# Side-chain swaps in a minibinder against an AHSA1-like domain

The target was the Activator of Hsp90 ATPase AHSA1-like N-terminal domain-containing protein from Cyberlindnera jadinii.

Target sequence: MVVHNPNNWHWVDKNCLPWAKEYFATQLPKLELSNNQFKITNVNVTGDCDVSNRKGKVICIYDMILEITLQSEETTGTLKVKEFIHDEQEYEYEYSNFGSTKALVQSQIVPEIQKILWQFQDDLVKSQEEDLQLKNVAHE

Starting binder: SLELKKEARKRAKEEARARAEEELREIARRRGFSEREAEEFIRREMKKYTKYYWYIFKKPYEREVERRMRAQ

Predicted complex (target, then binder):
């Protein structure tokens, strides 16, 4: 019987919050909010976002808050995702300063933003997986 | 509902913290750490282990909530 990693009680986490900030700052403004008067002008990301390799498995663990600024000619509002957590597909959205346009944002804009939120986890894991594998090989 | 799911997440986090401490104390015992060394070790590692066990417990707790909602 071969014992691999007999001291596998210790492992390394990588802080990926900077990666997450760049991801959303790049991906969200690319959205074409068709027939909408709004553009995404700022994304603020706070919280925790980590990737680790424990027992030979790459996993992500995140719990973030996103504040997304949407601007039109007459309205600037904030869409907040209070609990953006790994392995979730349903998120709670808070709407601030949209006035009468809230219904349009909710029905026409949030679904497009949600598609990006759904892609994040797989993109994060894929982007980090090769680096973690190279690091593990170098230490063997 | 989301409220039930949030409660499941809170309970999963609480259990994760308890399980993390249990494992860290067992590790310290097996490694022969003094009481001071064990306290420092647990303080240093506690956040990482709690996050890992939350990852482990979150999905089962949420699946139980989903099962209960479908039964209604």
């Amino acid at each position: 019987m071969v014992v691999h990693n007999p001291n596998n009680w210790h492992w390394v986490d990588k802080n990926c919050l900077p990666w997450a900030k760049e991801y959303f700052a790049t991906q969200l403004p690319k959205l074409e909010l068709s027939n909408n008067q709004f553009k995404i002008t700022n994304v603020n990301v706070t919280g925790d976002c980590d990737v680790s390799n424990r027992k030979g498995k790459v996993i992500c663990i995140y719990d973030m808050i996103l504040e997304i600024t949407l601007q039109s000619e007459e309205t600037t509002g904030t869409l907040k995702v209070k609990e953006f957590i790994h392995d979730e597909q349903e998120y709670e959205y808070e709407y601030s300063n949209f006035g009468s346009t809230k219904a349009l944002v909710q029905s026409q804009i949030v679904p497009e933003i949600q598609k990006i939120l759904w892609q994040f986890q797989d993109d994060l894991v894929k982007s980090q997986e090769e680096d973690l594998q190279l690091k593990n090989v170098a230490h063997e | 509902s989301l409220e039930l799911k949030k409660e499941a997440r809170k309970r999963a986090k609480e259990e994760a913290r308890a399980r993390a401490e249990e494992e860290l104390r067992e590790i310290a015992r097996r490694r022969g750490f003094s009481e001071r060394e064990a306290e420092e070790f647990i303080r240093r590692e506690m956040k990482k282990y709690t996050k890992y066990y939350w990852y482990i417990f979150k999905k089962p707790y949420e699946r139980e909530v989903e099962r209960r909602m479908r039964a209604q």

All structures and binding changes here were predicted by a computer model, and none was measured.

## Trial 1: R to N at 9, Y to R at 52, E to D at 62

Binder R9 had formed salt bridges with target E83 and E88, Y52 had rested on target W11 and R54, and E62 had sat near the like-charged target E88. Computed binding went up, making this variant the current lead.

The pose shifted, bringing binder S1 and L2 onto target E90. The new N9 hydrogen-bonded to target E88, R52 lay against target W11, and D62 stayed near E88. The added contacts may have helped, but no swap could be credited alone.

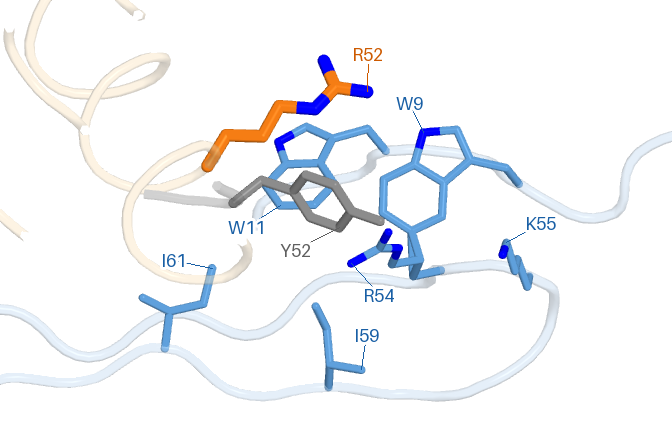
Y to R at binder position 52 near target W9, W11 and R54, with the old side chain gray, the new one orange and target residues blue. Each close-up shows one of several predicted models, with close polar atoms joined by dashes; the text goes by what most predictions agree on, which may be fewer bonds.

## Trial 2: S to K at 1, R to N at 52

Binder S1 had hydrogen-bonded to target E90, and R52 had leaned on target W11. Computed binding went down.

The lysine hardly reached E90, while the asparagine still touched W11. Binder K5 also lost its salt bridge to target E88, so a looser hold on these acids was a plausible cause.

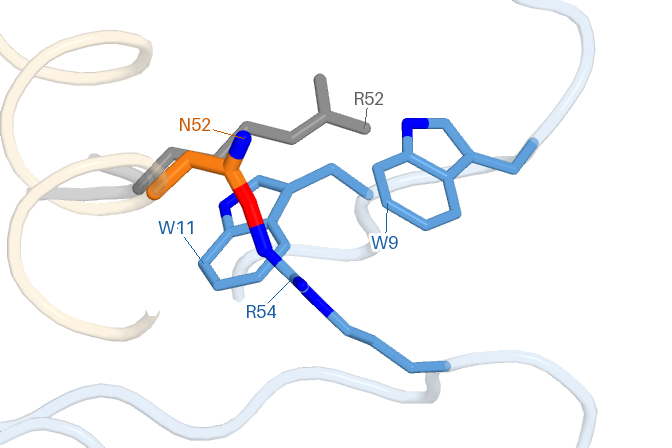
R to N at binder position 52, with target W9, W11 and R54.

## Trial 3: S to Y at 1, K to Y at 6, K to V at 48

Binder S1 had its hydrogen bond to target E90, K6 paired with target E92, and K48 only grazed target D13. Computed binding fell sharply.

In a shifted pose, the tyrosines lay against target E90 and E83, and binder K51 lost target D48. Aromatic packing was probably a poor substitute for charge pairing on so acidic a surface.

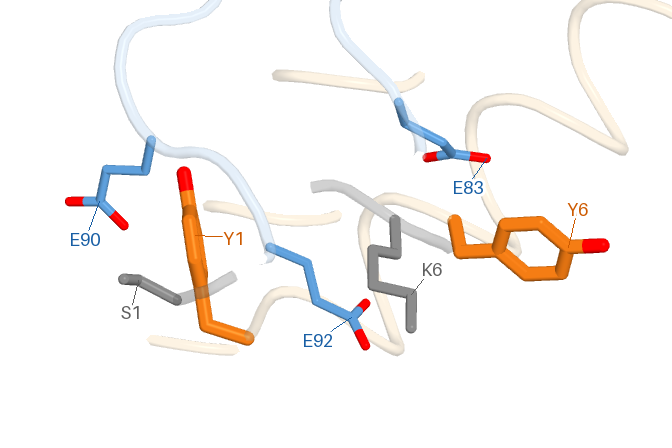
S to Y and K to Y at binder positions 1 and 6, with target E83, E90 and E92.

## Trial 4: N to H at 9, Y to L at 55

Binder N9 had hydrogen-bonded to target E88, and Y55 had covered target I59 and I61. A large drop in computed binding followed.

The histidine kept the hydrogen bond and the leucine met both isoleucines, so the contacts left the loss unexplained.

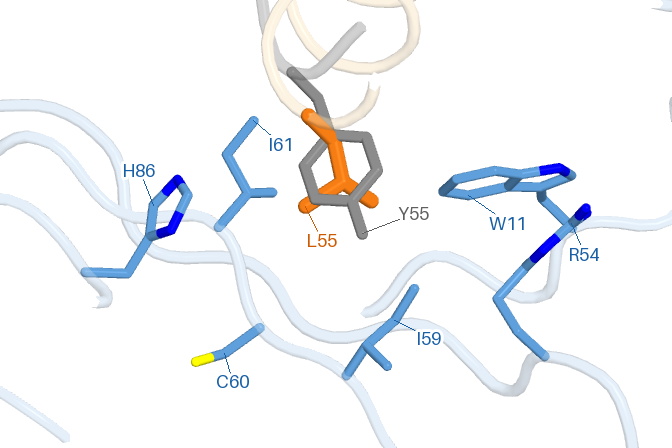
Y to L at binder position 55, with target W11, I59 and I61.

## Trial 5: K to R at 5, W to F at 54

Binder K5 had formed a salt bridge with target E88, while W54 had spread across target I61, D63, I85 and H86. Computed binding went up, and both swaps joined the current lead.

The arginine kept the salt bridge, packed against E88 and hydrogen-bonded to the backbone of target D87. The phenylalanine touched only I85. Arginine's broad guanidinium group can serve several acceptors at once, which may have helped, though the smaller ring could also have contributed.

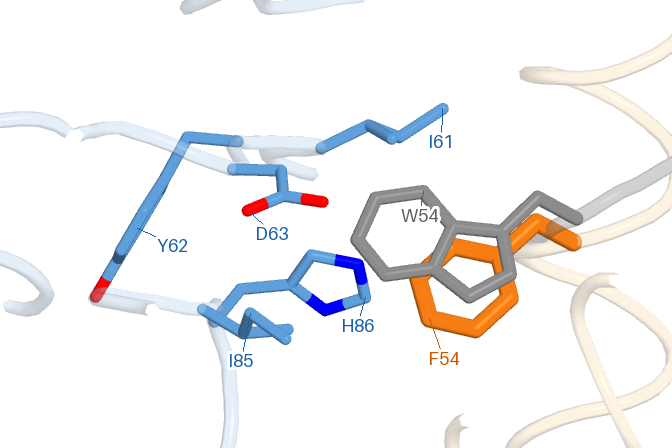
W to F at binder position 54, with target I61, D63, I85 and H86.

## Trial 6: R to E at 30, R to W at 52

Binder R30 had no lasting partner, but R52 now lay against target W9 and W11 and paired with target D13. Computed binding went down steeply.

The model could not place this variant reliably. Losing the D13 pairing, or making the binder less positive, may have hurt in this sequence.

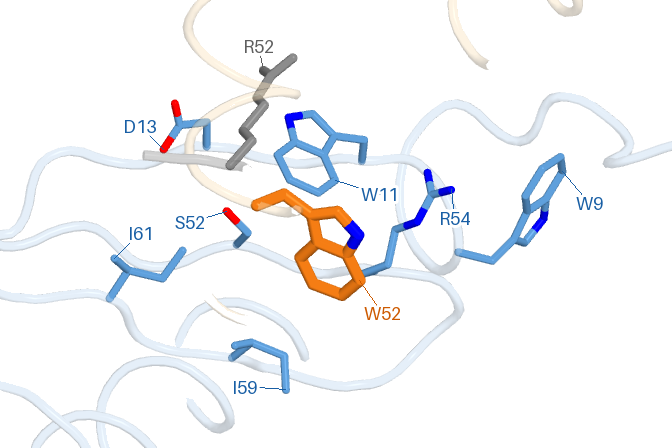
R to W at binder position 52, with target W9, W11 and D13.

## Trial 7: K to E at 13, E to I at 26

Binder K13 had made a salt bridge with target D63, and E26 had no regular contact. The pair sent computed binding far down.

No dependable pose emerged. The charge reversal was the likelier cause, since it would set an acid against D63.

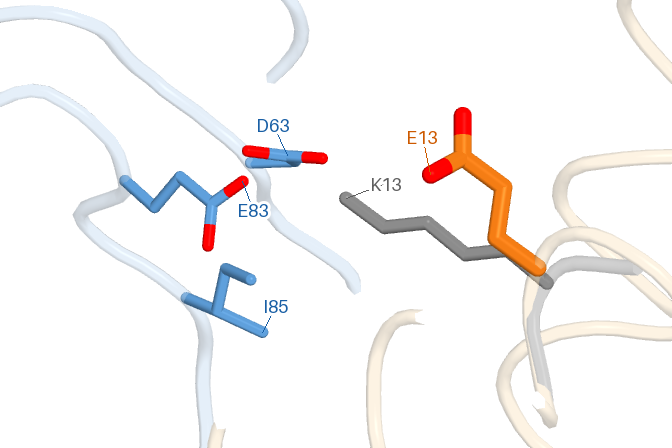
K to E at binder position 13, laid onto the earlier pose, with target D63, E83 and I85.

## Trial 8: K to N at 13, K to H at 58

Binder K13 had paired with target D63, while K58 had lain along target H86 and D87 and paired with E88. Computed binding dropped heavily.

The placement was uncertain. Both replacements were shorter and largely neutral, probably leaving those acids without their countercharges.

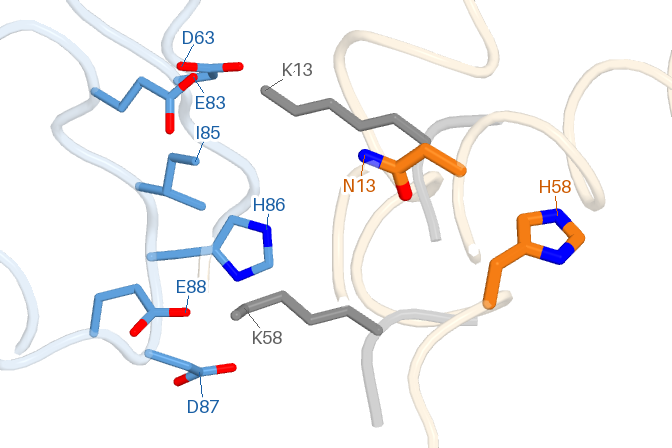
K to N and K to H at binder positions 13 and 58, laid onto the earlier pose, with target D63, H86, D87 and E88.

## Trial 9: S to P at 1, R to E at 5, R to Y at 52

Binder S1 had held target E90, R5 had gripped target D87 and E88, and R52 had engaged target W9, W11 and D13. Computed binding went down a long way.

No trustworthy complex formed in the model. Glutamate at 5 would likely repel the acidic loop, although all three swaps removed polar contacts.

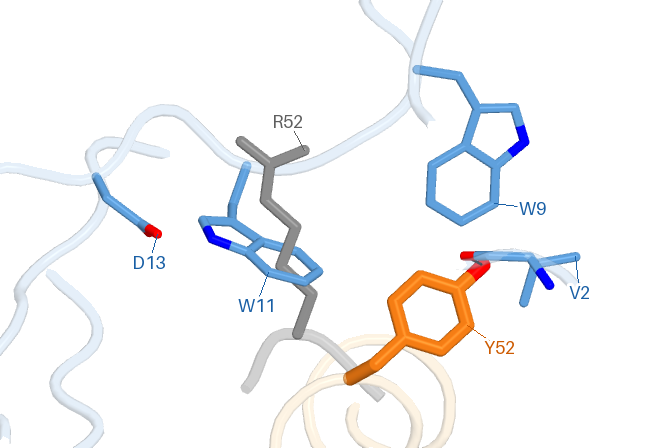
R to Y at binder position 52, with target W9, W11 and D13.

## Trial 10: R to E at 30, R to Y at 52, F to W at 54

Binder R30 had no stable contact, R52 had bridged to target D13 beside W9 and W11, and F54 had touched target I85. The result was a steep fall in computed binding.

The tyrosine met target W9 and R54, and the tryptophan regained its broad footprint. However, the pose moved, and binder S1 and R5 lost their polar links to target E90, D87 and E88. Extra aromatic contact apparently did not compensate.

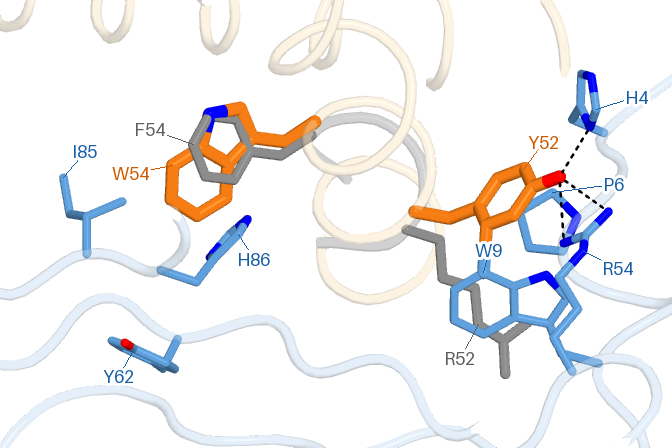
R to Y and F to W at binder positions 52 and 54, with target W9, R54, I85 and H86.

## Trial 11: L to E at 2, I to L at 56

Binder L2 had rested on target E90, with a backbone hydrogen bond to it, and I56 had touched target W9. Computed binding fell markedly.

The model found no convincing arrangement. A new acid beside E90 seemed the more likely cause, though leucine's different branching could have mattered.

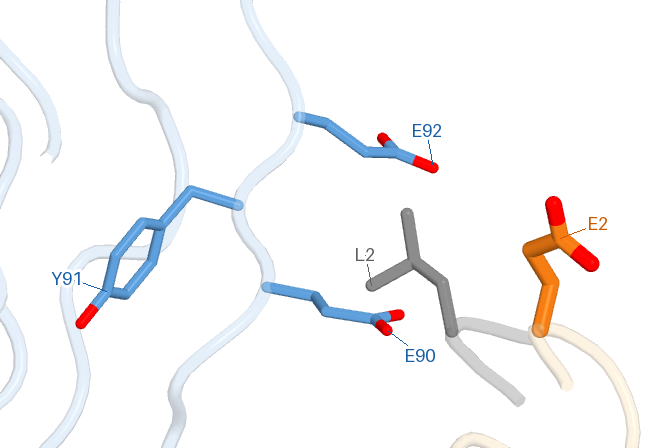
L to E at binder position 2, with target E90, Y91 and E92.

## Trial 12: R to Q at 31, F to M at 54

Binder R31 had no persistent partner, and F54 had sat against target I85. Computed binding ended far lower.

The pose was unresolved. Flexible methionine may have fitted I85 less well than a rigid ring, or the lost positive charge may have counted.

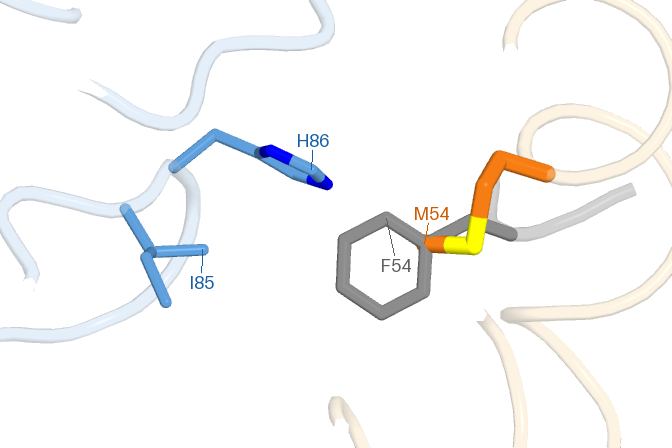
F to M at binder position 54, with target I85 and H86.

## Trial 13: E to A at 23, Y to R at 53, D to G at 62

Binder E23 had touched target P6, Y53 had just brushed it, and D62 had sat near target D87 and E88. Computed binding went down sharply.

The binder had no reliable position. Removing a like charge should have been welcome, but glycine may have destabilized the helix, and the effect of losing the tyrosine could not be separated.

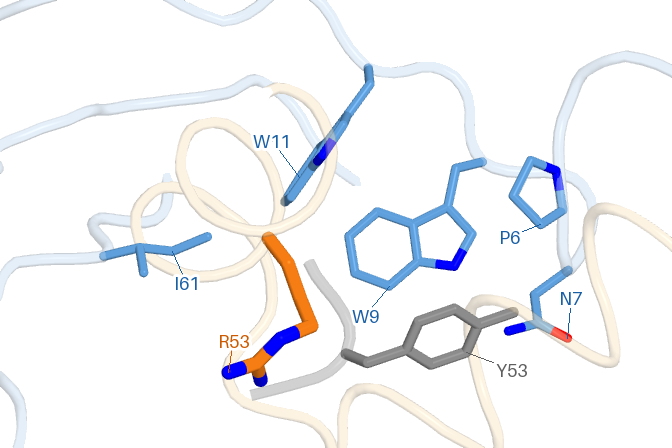
Y to R at binder position 53, laid onto the earlier pose, with target P6, W9 and W11.

## Trial 14: N to L at 9, R to M at 31, R to Q at 52

Binder N9 had touched target I85 and hydrogen-bonded to E88, R31 had no fixed partner, and R52 had engaged target W9, W11 and D13. The loss in computed binding was large.

The leucine packed against I85 and E88 without that hydrogen bond, and the glutamine scarcely reached W11. Binder R5 also released the target D87 backbone. These losses probably outweighed new contacts made by binder K13 and K58.

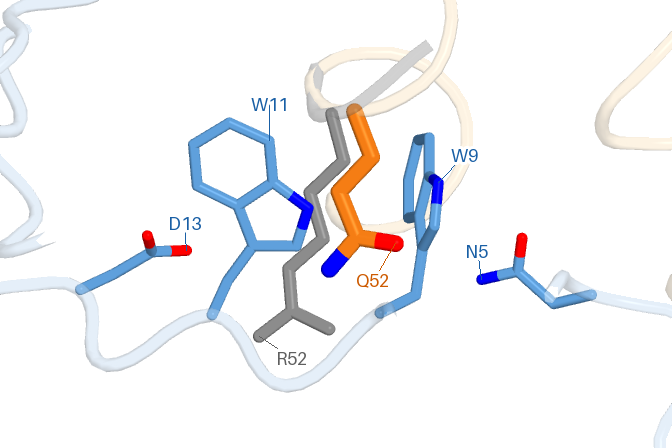
R to Q at binder position 52, with target W9, W11 and D13.

## Trial 15: R to K at 5, K to I at 51

Binder R5 had held target D87 and E88, and K51 had paired with target D48 and D50. Computed binding plunged.

No pose could be trusted. Earlier leads had tolerated lysine at 5, so suspicion fell mainly on the isoleucine, which offered the aspartates no charge.

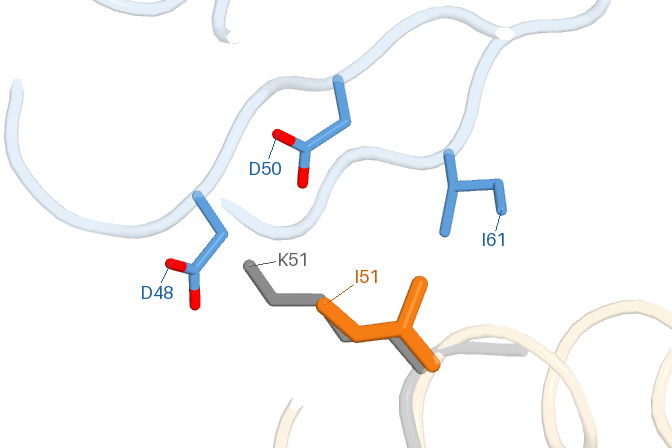
K to I at binder position 51, laid onto the earlier pose, with target D48, D50 and I61.

## Trial 16: E to T at 23, P to K at 60

Binder E23 had rested against target P6, and P60 had no consistent contact. Computed binding went up, and this became the current lead.

Neither new residue held the target, and binder S1 lost its hydrogen bond to target E90, so contacts did not explain the gain. Removing proline may have steadied the second helix, or the more positive charge may have suited the acidic target.

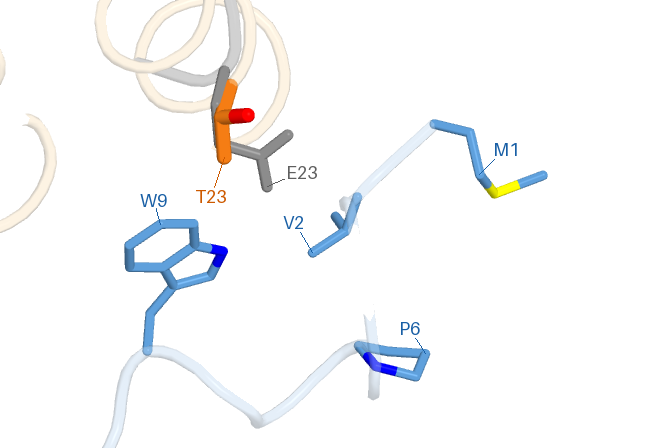
E to T at binder position 23, with target V2, P6 and W9.

## Trial 17: R to E at 30, R to W at 52

Binder R30 still had no partner, and R52 still engaged target W9, W11 and D13. Computed binding held about level, and the current lead stayed.

The tryptophan packed against target W9, W11 and R54, perhaps offsetting the lost salt bridge. The same swaps had been very costly in trial 6, so their effect evidently depended on the changes at 23 and 60.

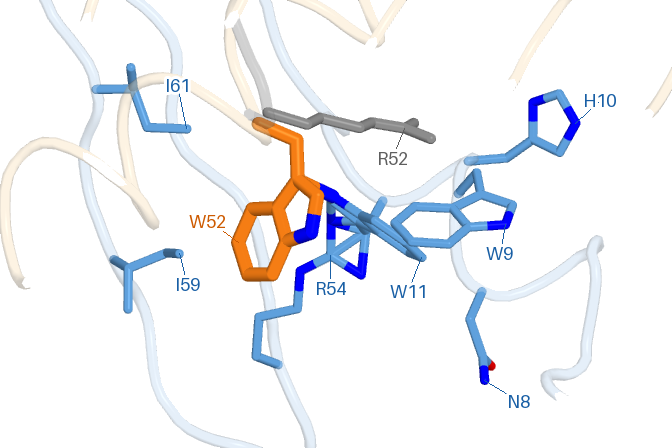
R to W at binder position 52, with target W9, W11 and R54.

## What the predictions favored

The best design came from trial 16. It carried the swaps from trials 1, 5 and 16, with a confidently modelled interface and computed binding far above the start.

Final binder: SLELRKEANKRAKEEARARAEETLREIARRRGFSEREAEEFIRREMKKYTKRYFYIFKKKYDREVERRMRAQ

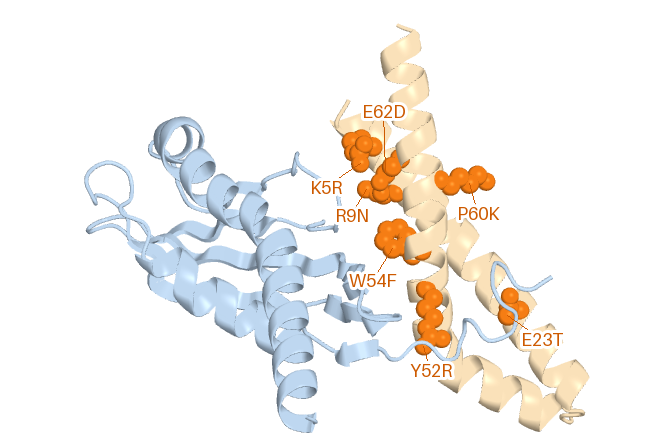
The final complex, with the target pale blue, the binder pale orange and side chains that differ from the start as orange spheres.

The predictions favored long, positive side chains facing the target's acids: binder R5 and K58 at target E88, K6 at E92, K13 at D63, and K47 and K51 at the D48 and D50 patch. The small, polar binder N9 added a hydrogen bond to target E88.

The favored nonpolar contacts placed binder F54 on target I85 and H86, Y55 on target W11, I59 and I61, and L2 on target E90. Binder position 52 suited arginine, which both packed against target W9 and W11 and reached D13, although tryptophan was tolerated in the final background.

Because swaps always came in groups, these preferences remained inferences. The predictions argued against adding acids at binder positions 2, 5 and 13, neutralizing the interface lysines, replacing the rings at 54 and 55 with aliphatic side chains, and leaving proline or glycine at 60 or 62 in the second helix.